# Changes to a minibinder against a Serinicoccus TY-Chap protein

Target, a TY-Chap N-terminal domain-containing protein from Serinicoccus (possibly one domain of it): MDDIAWTRTREELTAEIGALGDDESLLLAEPDPPGAIGRYVQVSRLGDDLLCECVSAAYADLSPEQTAALQRAGWSDPDRQPRGATSENHVFWGRVEDAAASAAMLVAALQALGTGIPDDGWTWQRVR

Starting binder, 63 residues: MSRYEELERDFVESVKDVTSYTVFHAAANLFLIRAVRVGDEEEVEEAYEVVERAFEEFLERIR

Predicted complex (target, then binder):
Amino acid sequence: MDDIAWTRTREELTAEIGALGDDESLLLAEPDPPGAIGRYVQVSRLGDDLLCECVSAAYADLSPEQTAALQRAGWSDPDRQPRGATSENHVFWGRVEDAAASAAMLVAALQALGTGIPDDGWTWQRVR
Amino acid sequence: MSRYEELERDFVESVKDVTSYTVFHAAANLFLIRAVRVGDEEEVEEAYEVVERAFEEFLERIR
């Protein structure tokens, strides 16, 4: 049942990521909880690379089980970054020519977080 | 203008009217990642200071 909706979400993300110009990004976020950071993913085109991010427990209210599910899906462990690293988000580095792989990773993150299917209440924001 | 100076200007402009914790946080993290990739040590230190000032302004906006 939800397989069709997730497939549509993945296809929409593939198209949006494929349309990113250099230095553009796409933010996909649940509505904010009161006074706090919500659950989100973001993808940014940096030259020939795609930087994918998923919010981590350093910033949002994530359970250890959600963090473990993200890492099993292939997202980085923010605790193993060098000291002085700029972001404590989970990351995945994709390639511009393979937008579908990055889209699949963004969907896998949302599934690991248990957000449900993105809808009209979510932020879909494209910025330079 | 240097690549870092372009990134800083774009970040400050992108968050000046933001009232969402999520949107601010996502923009700030991305800016810091980009600054580390293109900036020298002094520019990276400036990037952290810029984020601090922008966050203080954000907090004042949502008070």

The site was a face of the target's sheet and the loops around it. The binder's second helix lay across it, from target Asp32 and Ile37, over Leu27 and Tyr40, to Leu46 and Asp23. All structures and binding effects here were computed, and none was measured.

## Val23Thr/Arg34His

The model said Val23Thr/Arg34His greatly weakened the interface relative to the starting design. Binder Val23 had rested on target Leu27, whereas threonine only grazed Gln125. His34 stayed against target Asp23 but lost arginine's hydrogen bond to that backbone and its contact with Leu46. Added polarity at 23 and shorter reach at 34 may both have mattered.

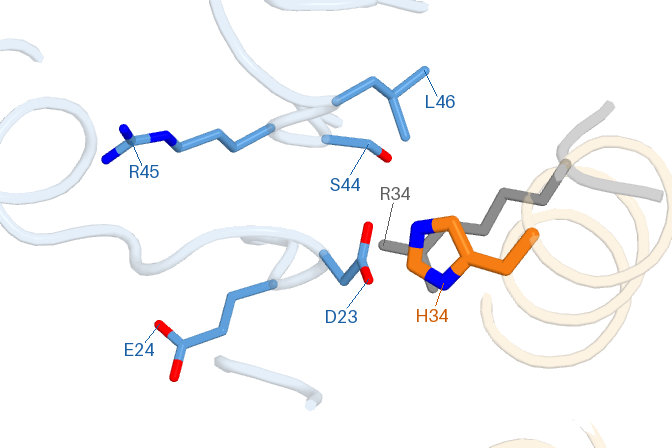
Arg34His near target Asp23, Ser44 and Leu46, with the old side chain gray, the new one orange and target residues blue. Here and below, any dashes link polar atoms that lie close in one sampled model; the text counts only contacts that most of the models share.

## Thr22Arg/Tyr48Leu

The main finding for Thr22Arg/Tyr48Leu was a much weaker predicted interaction. Binder Thr22 had hydrogen-bonded to target Asp32 and the Gly38 backbone, while Tyr48 lay against target Thr86. The candidate could not be placed reliably, perhaps because arginine was too long for threonine's niche.

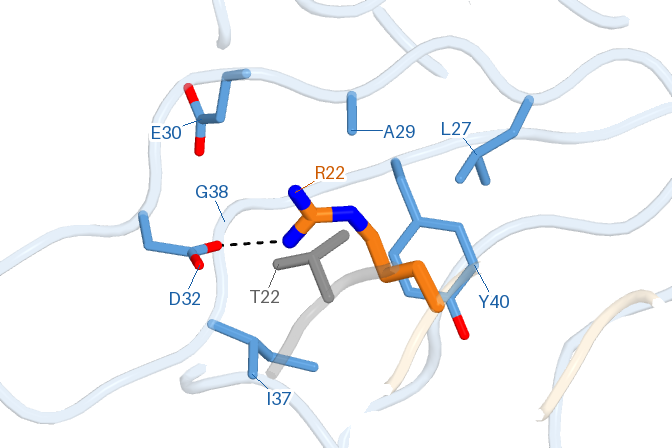
Thr22Arg among target Asp32, Gly38 and Tyr40.

## Arg3Asn/Ser20Arg/Tyr21His

Arg3Asn/Ser20Arg/Tyr21His was expected to lower affinity. Binder Arg20 replaced serine's hydrogen bond to target Asp32 with a salt bridge and also bonded to Thr123 and the Glu30 backbone. However, Asn3 lost the salt bridge to target Asp23, and His21 no longer covered target Gly35 and Ala36. These losses apparently outweighed the gains.

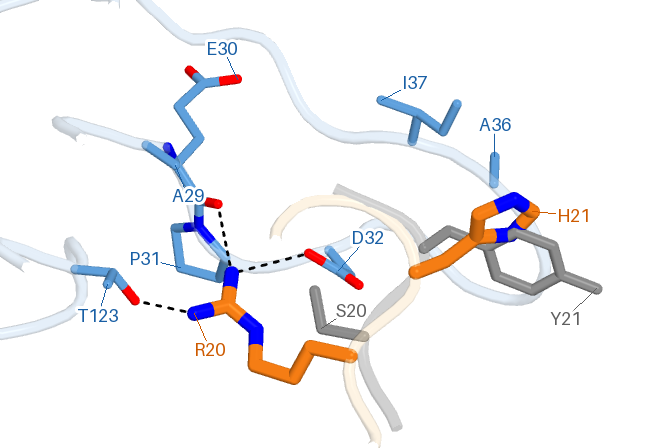
Tyr21His and Ser20Arg beside target Glu30, Asp32, Ile37 and Thr123.

## Leu7Ala/Tyr21Arg/Ala54Leu

Compared with the starting design, Leu7Ala/Tyr21Arg/Ala54Leu produced much tighter predicted binding and became the current lead. Binder Arg21 gave up tyrosine's packing on target Ile37 but added a hydrogen bond to the Gly35 backbone, a natural partner for arginine's donors. Binder Asp10 also met target Arg128. Positions 7 and 54 made no lasting target contact, though they may have adjusted how the helices packed, so the credit could not be assigned.

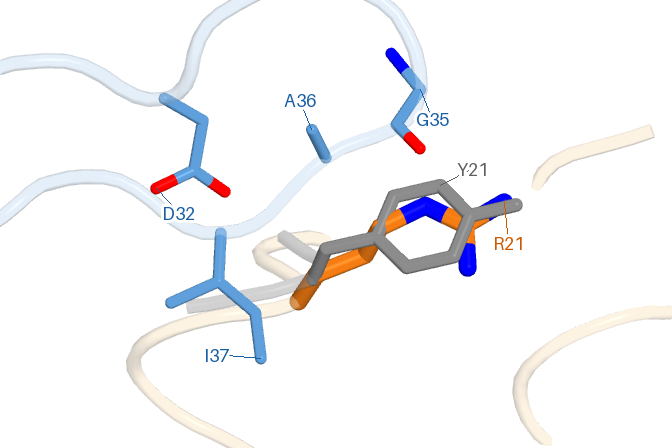
Tyr21Arg beside target Asp32, Gly35, Ala36 and Ile37.

## Val12Glu/Ser14Val

The computed effect of Val12Glu/Ser14Val on binding was favorable, and both changes joined the current lead. Binder position 12 had no stable target contact in either form, and 14 only brushed the area of target Val127. Nearby packing shifted, with binder Val23 moving from target Gln125 to Thr123 and Ala26 regaining target Tyr40. The changed residues' own contacts did not explain the gain.

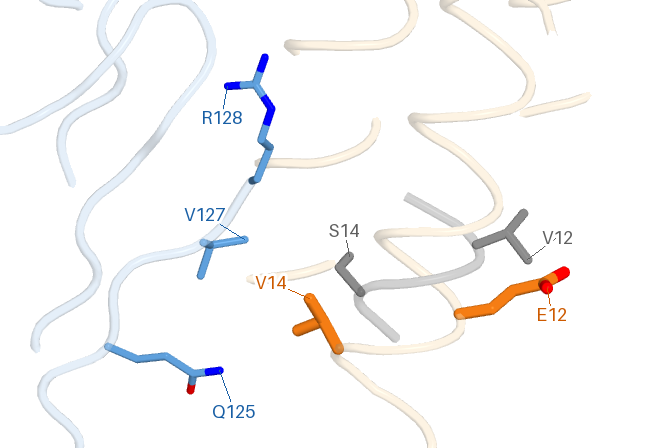
Ser14Val and Val12Glu, shown with target Gln125, Val127 and Arg128.

## Arg21Phe/Arg34Met/Arg37Met

In the model, Arg21Phe/Arg34Met/Arg37Met left the interface far weaker than the current lead's. Binder Phe21 kept the loop contacts and added target Ile37. Both methionines touched target Leu46, but Arg34's hydrogen bond to the target Arg128 backbone was gone, as were Arg37's salt bridges to target Asp22 and Asp23. Nonpolar packing was probably a poor substitute at this acidic edge.

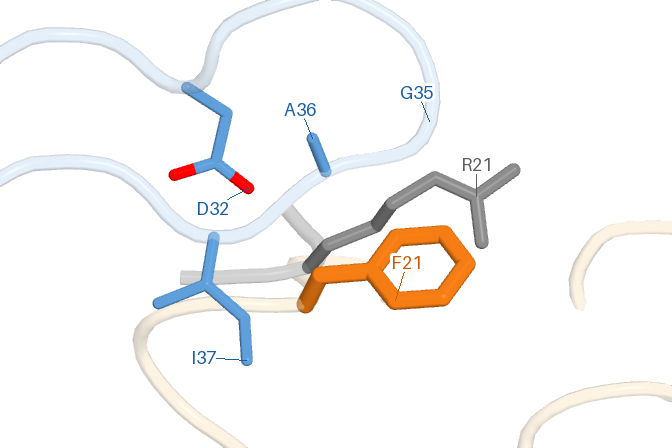
Arg21Phe beside target Asp32, Gly35, Ala36 and Ile37.

## His25Asn/Ala26Glu

The point to note about His25Asn/Ala26Glu was that it sharply weakened the predicted interaction, leaving no dependable bound arrangement. Binder His25 had nestled among target Ile37, Tyr40 and Tyr59, hydrogen-bonding to Tyr40, while Ala26 sat against target Leu27 and Tyr40. Removing the ring and pushing a charge into that close fit were both plausible causes.

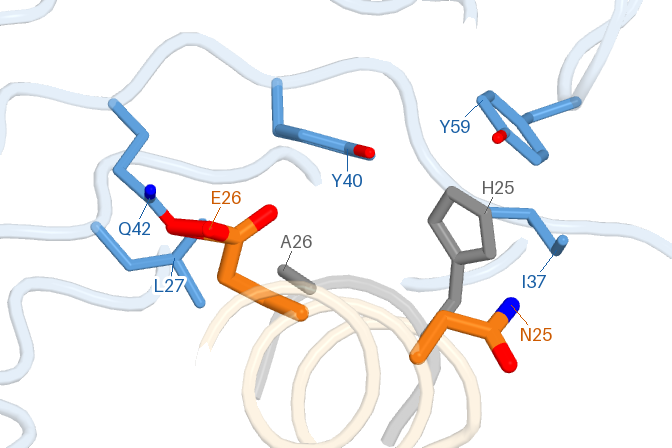
Ala26Glu and His25Asn with target Leu27, Tyr40, Gln42 and Tyr59.

## Arg3Glu/Arg21Asn/Asn29Leu

Arg3Glu/Arg21Asn/Asn29Leu was expected to lower affinity greatly. The binder's placement became uncertain, so only the old contacts offered clues. Glu3 would put a negative charge where arginine had paired with target Asp23, Asn21 would offer less surface to target Gly35 and Ala36, and Leu29 could not repeat asparagine's hydrogen bonds to target Glu53 and Thr86.

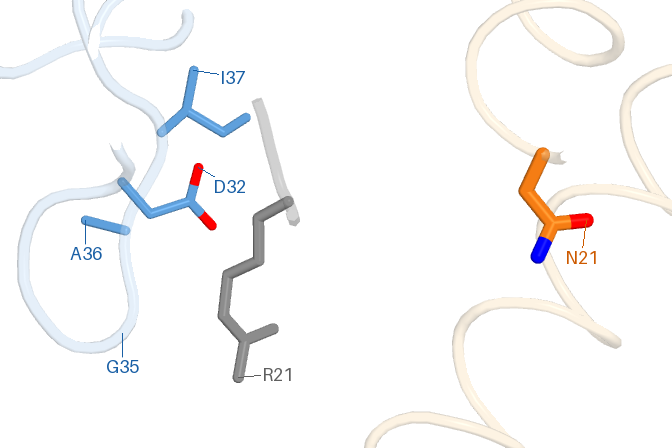
Arg21Asn, laid onto the earlier design's pose, near target Asp32, Gly35 and Ala36.

## Arg21Pro/His25Val/Leu30Arg

Against the current lead, Arg21Pro/His25Val/Leu30Arg gave much looser modelled binding. Binder Pro21, which lacks an amide hydrogen, lost the backbone hydrogen bond to target Asp32, and Val25 lost target Tyr40 altogether. Arg30 bonded to target Gln42 but left Val127, while binder Asn29 turned from target Glu53 and Thr86 to Tyr59.

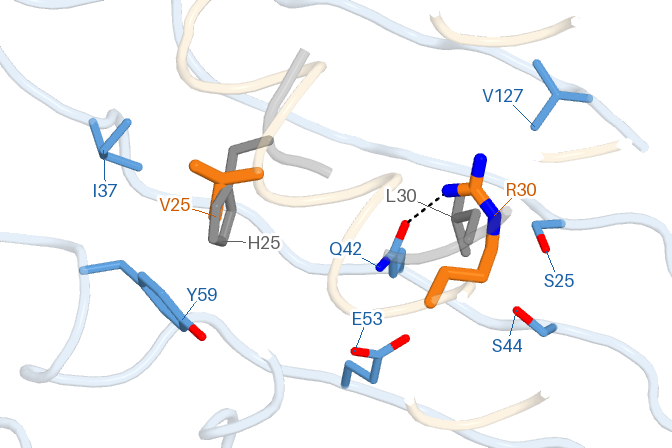
Leu30Arg and His25Val with target Ser25, Ile37, Gln42 and Tyr59.

## Ile33Trp/Arg37Met/Tyr48His

The predicted effect of Ile33Trp/Arg37Met/Tyr48His was strongly unfavorable. Binder Trp33 left target Leu46, reached Trp93 and hydrogen-bonded to Thr86, while binder Asn29 lost its own bond to that threonine. His48 gave up only a glancing contact. Met37 again lacked the salt bridges to target Asp22 and Asp23, a likely cost that the larger ring did not appear to repay.

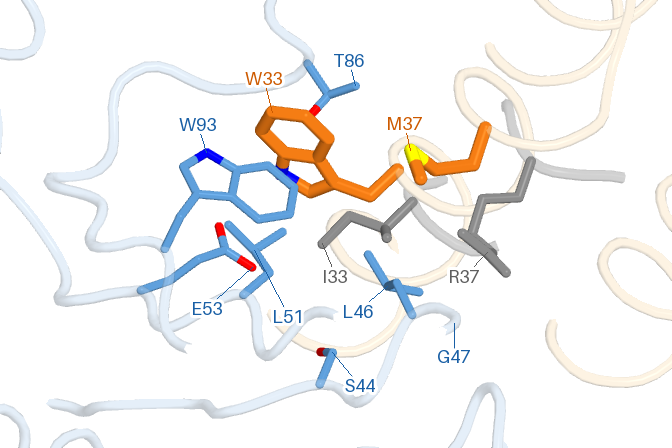
Ile33Trp and Arg37Met near target Leu46, Leu51, Thr86 and Trp93.

## Arg21Gln/Leu30Val

The model said Arg21Gln/Leu30Val weakened the interface. Binder Gln21 kept the backbone bond to target Asp32 but slipped off Gly35. Val30 still met target Ser25 and Val127 but not Gln42. Both shorter side chains seemed to cover less of the site.

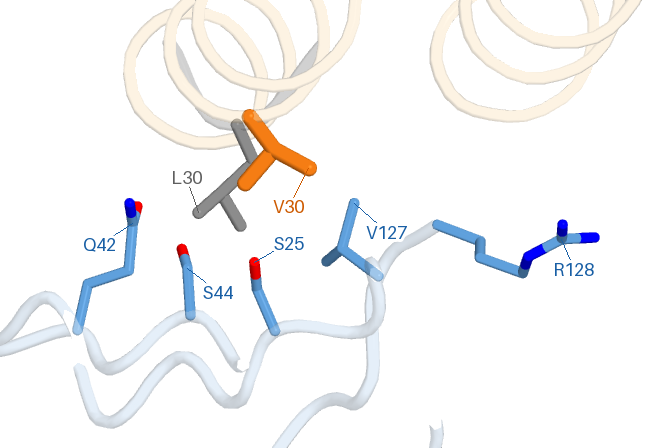
Leu30Val near target Ser25, Gln42 and Val127.

## Leu30Gln/Leu32Val

The finding for Leu30Gln/Leu32Val was a weaker computed interaction. Binder Gln30 traded packing on target Gln42 and Val127 for hydrogen bonds to Ser44 and the Asp23 backbone. Val32 lost leucine's contact with target Thr86 and only skimmed Ala85. Polar groups must shed water to pair, which may explain why the new bonds fell short.

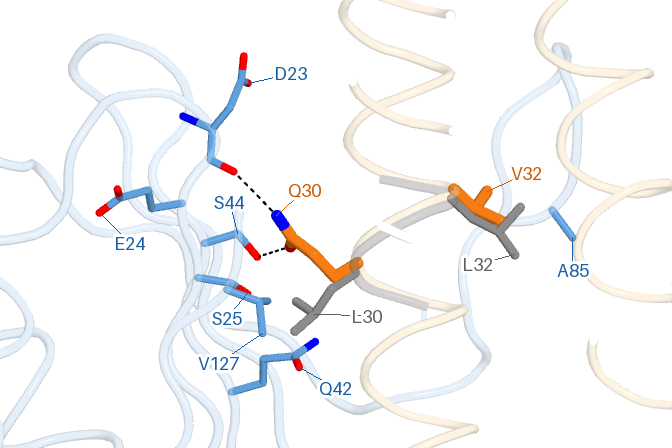
Leu30Gln and Leu32Val with target Asp23, Ser25, Ser44 and Ala85.

## Arg21Glu/His25Val/Leu30Phe

Arg21Glu/His25Val/Leu30Phe was expected to reduce affinity by a wide margin. Binder Phe30 spread over a broad polar patch including target Asp23, Glu24 and Arg128, probably poor company for a phenyl ring. Val25 again lost target Tyr40. Glu21 moved from target Gly35 and Ala36 to Ile37 and brought negative charge to the loop bearing Asp32.

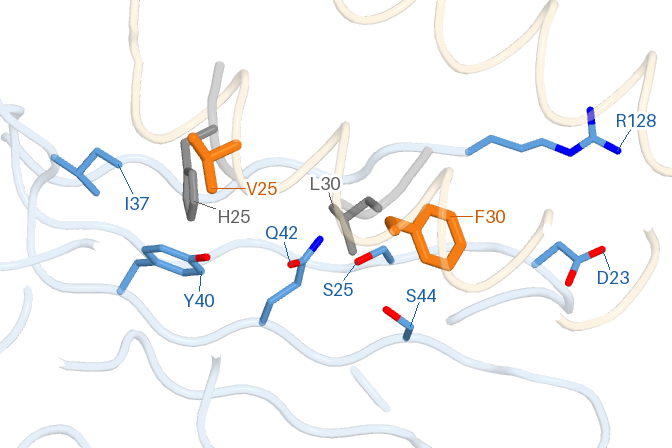
Leu30Phe and His25Val with target Asp23, Ser25, Tyr40 and Arg128.

## Ser20Val/Leu32Gln/Arg34Trp

Relative to the current lead, Ser20Val/Leu32Gln/Arg34Trp produced far looser predicted binding and no trustworthy complex. Binder Ser20 had hydrogen-bonded to target Asp32, Leu32 had leaned on target Thr86, and Arg34 had bonded to the target Arg128 backbone. Disturbing both ends of the binding helix together may have been too much.

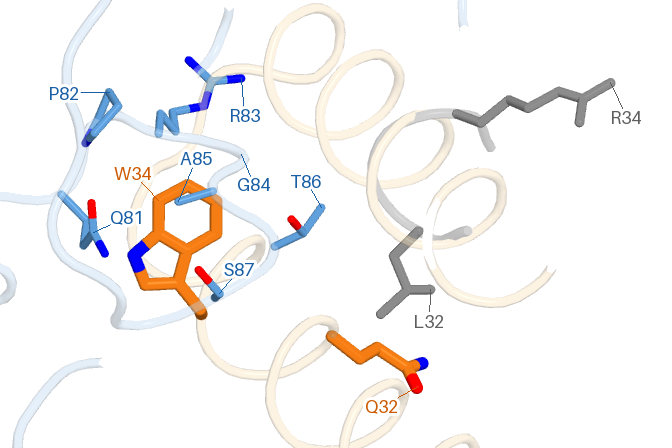
Leu32Gln and Arg34Trp, laid onto the earlier design's pose, with target Ala85, Thr86 and Ser87.

## Glu12Met/His25Val/Leu30Arg

The modelled effect of Glu12Met/His25Val/Leu30Arg was unfavorable. Binder position 12 remained without a regular target partner. Arg30 kept leucine's contacts and added a bond to target Gln42, but Val25 lost target Tyr40 and binder Asn29 again left target Glu53 and Thr86. The setback was smaller than with Arg21Pro/His25Val/Leu30Arg, suggesting that proline had carried its own cost, unless Met12 helped here.

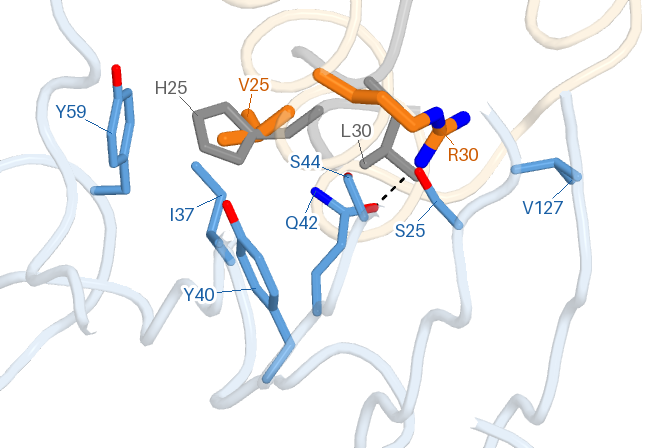
Leu30Arg and His25Val with target Tyr40, Gln42, Tyr59 and Val127.

## Arg3Ala/Asn29Tyr/Ile33Leu

According to the model, Arg3Ala/Asn29Tyr/Ile33Leu severely weakened the interface. Binder Ala3 lost the salt bridge to target Asp23. Tyr29 lay against target Thr86 and Ser87 without asparagine's hydrogen bonds. Leu33 left target Leu46 and scarcely reached Leu51, hinting that shape mattered there as well as hydrophobicity.

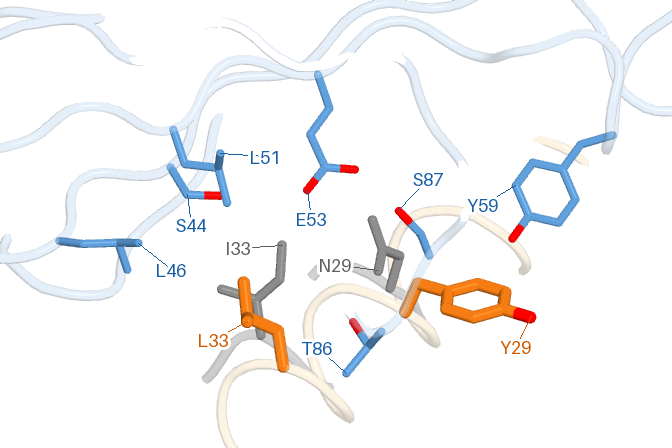
Asn29Tyr and Ile33Leu among target Leu46, Leu51, Glu53 and Thr86.

## Asp10Gln/Thr22Met/Asn29Tyr

The result for Asp10Gln/Thr22Met/Asn29Tyr was a far weaker predicted interaction, with the binding mode unresolved. Binder Asp10 had touched target Arg128. Met22 lacked the hydroxyl suited to target Asp32 and Gly38, and Tyr29 replaced the link to target Glu53 and Thr86. Bulky residues probably fitted these small polar sites badly.

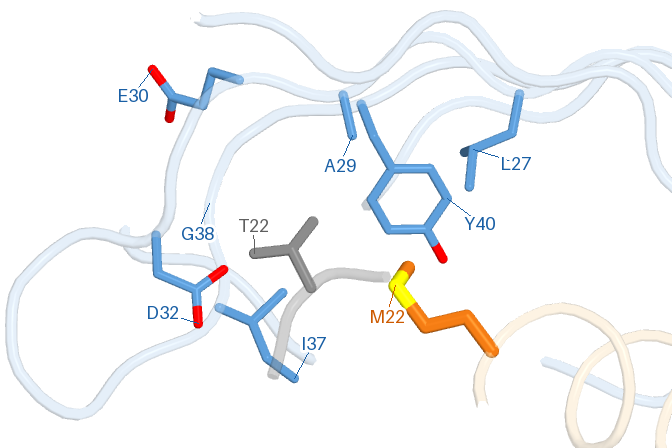
Thr22Met, laid onto the earlier design's pose, among target Asp32, Gly38 and Tyr40.

## The best design and what the target favored

The best design carried Leu7Ala/Val12Glu/Ser14Val/Tyr21Arg/Ala54Leu. It was predicted to bind far better than the start, with a confidently modelled interface.

Final sequence: MSRYEEAERDFEEVVKDVTSRTVFHAAANLFLIRAVRVGDEEEVEEAYEVVERLFEEFLERIR

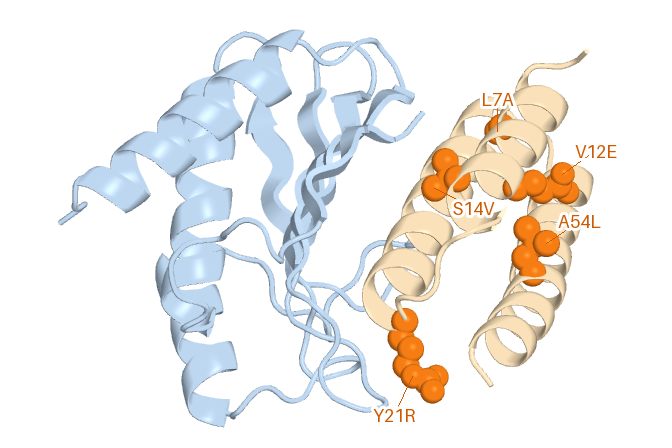
The whole final complex, with the target pale blue, the binder pale orange and side chains that differ from the start as orange spheres.

Because changes always came in groups, preferences at single positions remained inferences. The predictions favored a binder whose second helix carried the interface, anchored at the target's Asp32 loop by small hydroxyl residues at 20 and 22, with arginine at 21. Along the helix, they favored His25 against target Tyr40, a small Ala26 over target Leu27, and Asn29 linking target Glu53 and Thr86. Medium-sized aliphatic residues supplied the packing: Val23, Leu30 on the sheet, Leu32 on target Thr86, and Ile33 on target Leu46 and Leu51. Binder Arg3 and Arg37 served the target's acidic Asp22 and Asp23 edge, and Arg34 reached the target Arg128 backbone.

The predictions went against candidates that removed those arginines, enlarged positions 22 or 26, dropped the ring at 25, or put large hydrophobic residues at 29. New contacts often failed to make up for lost ones. Both improvements left the middle of the binding helix unchanged and included changes in the supporting helices.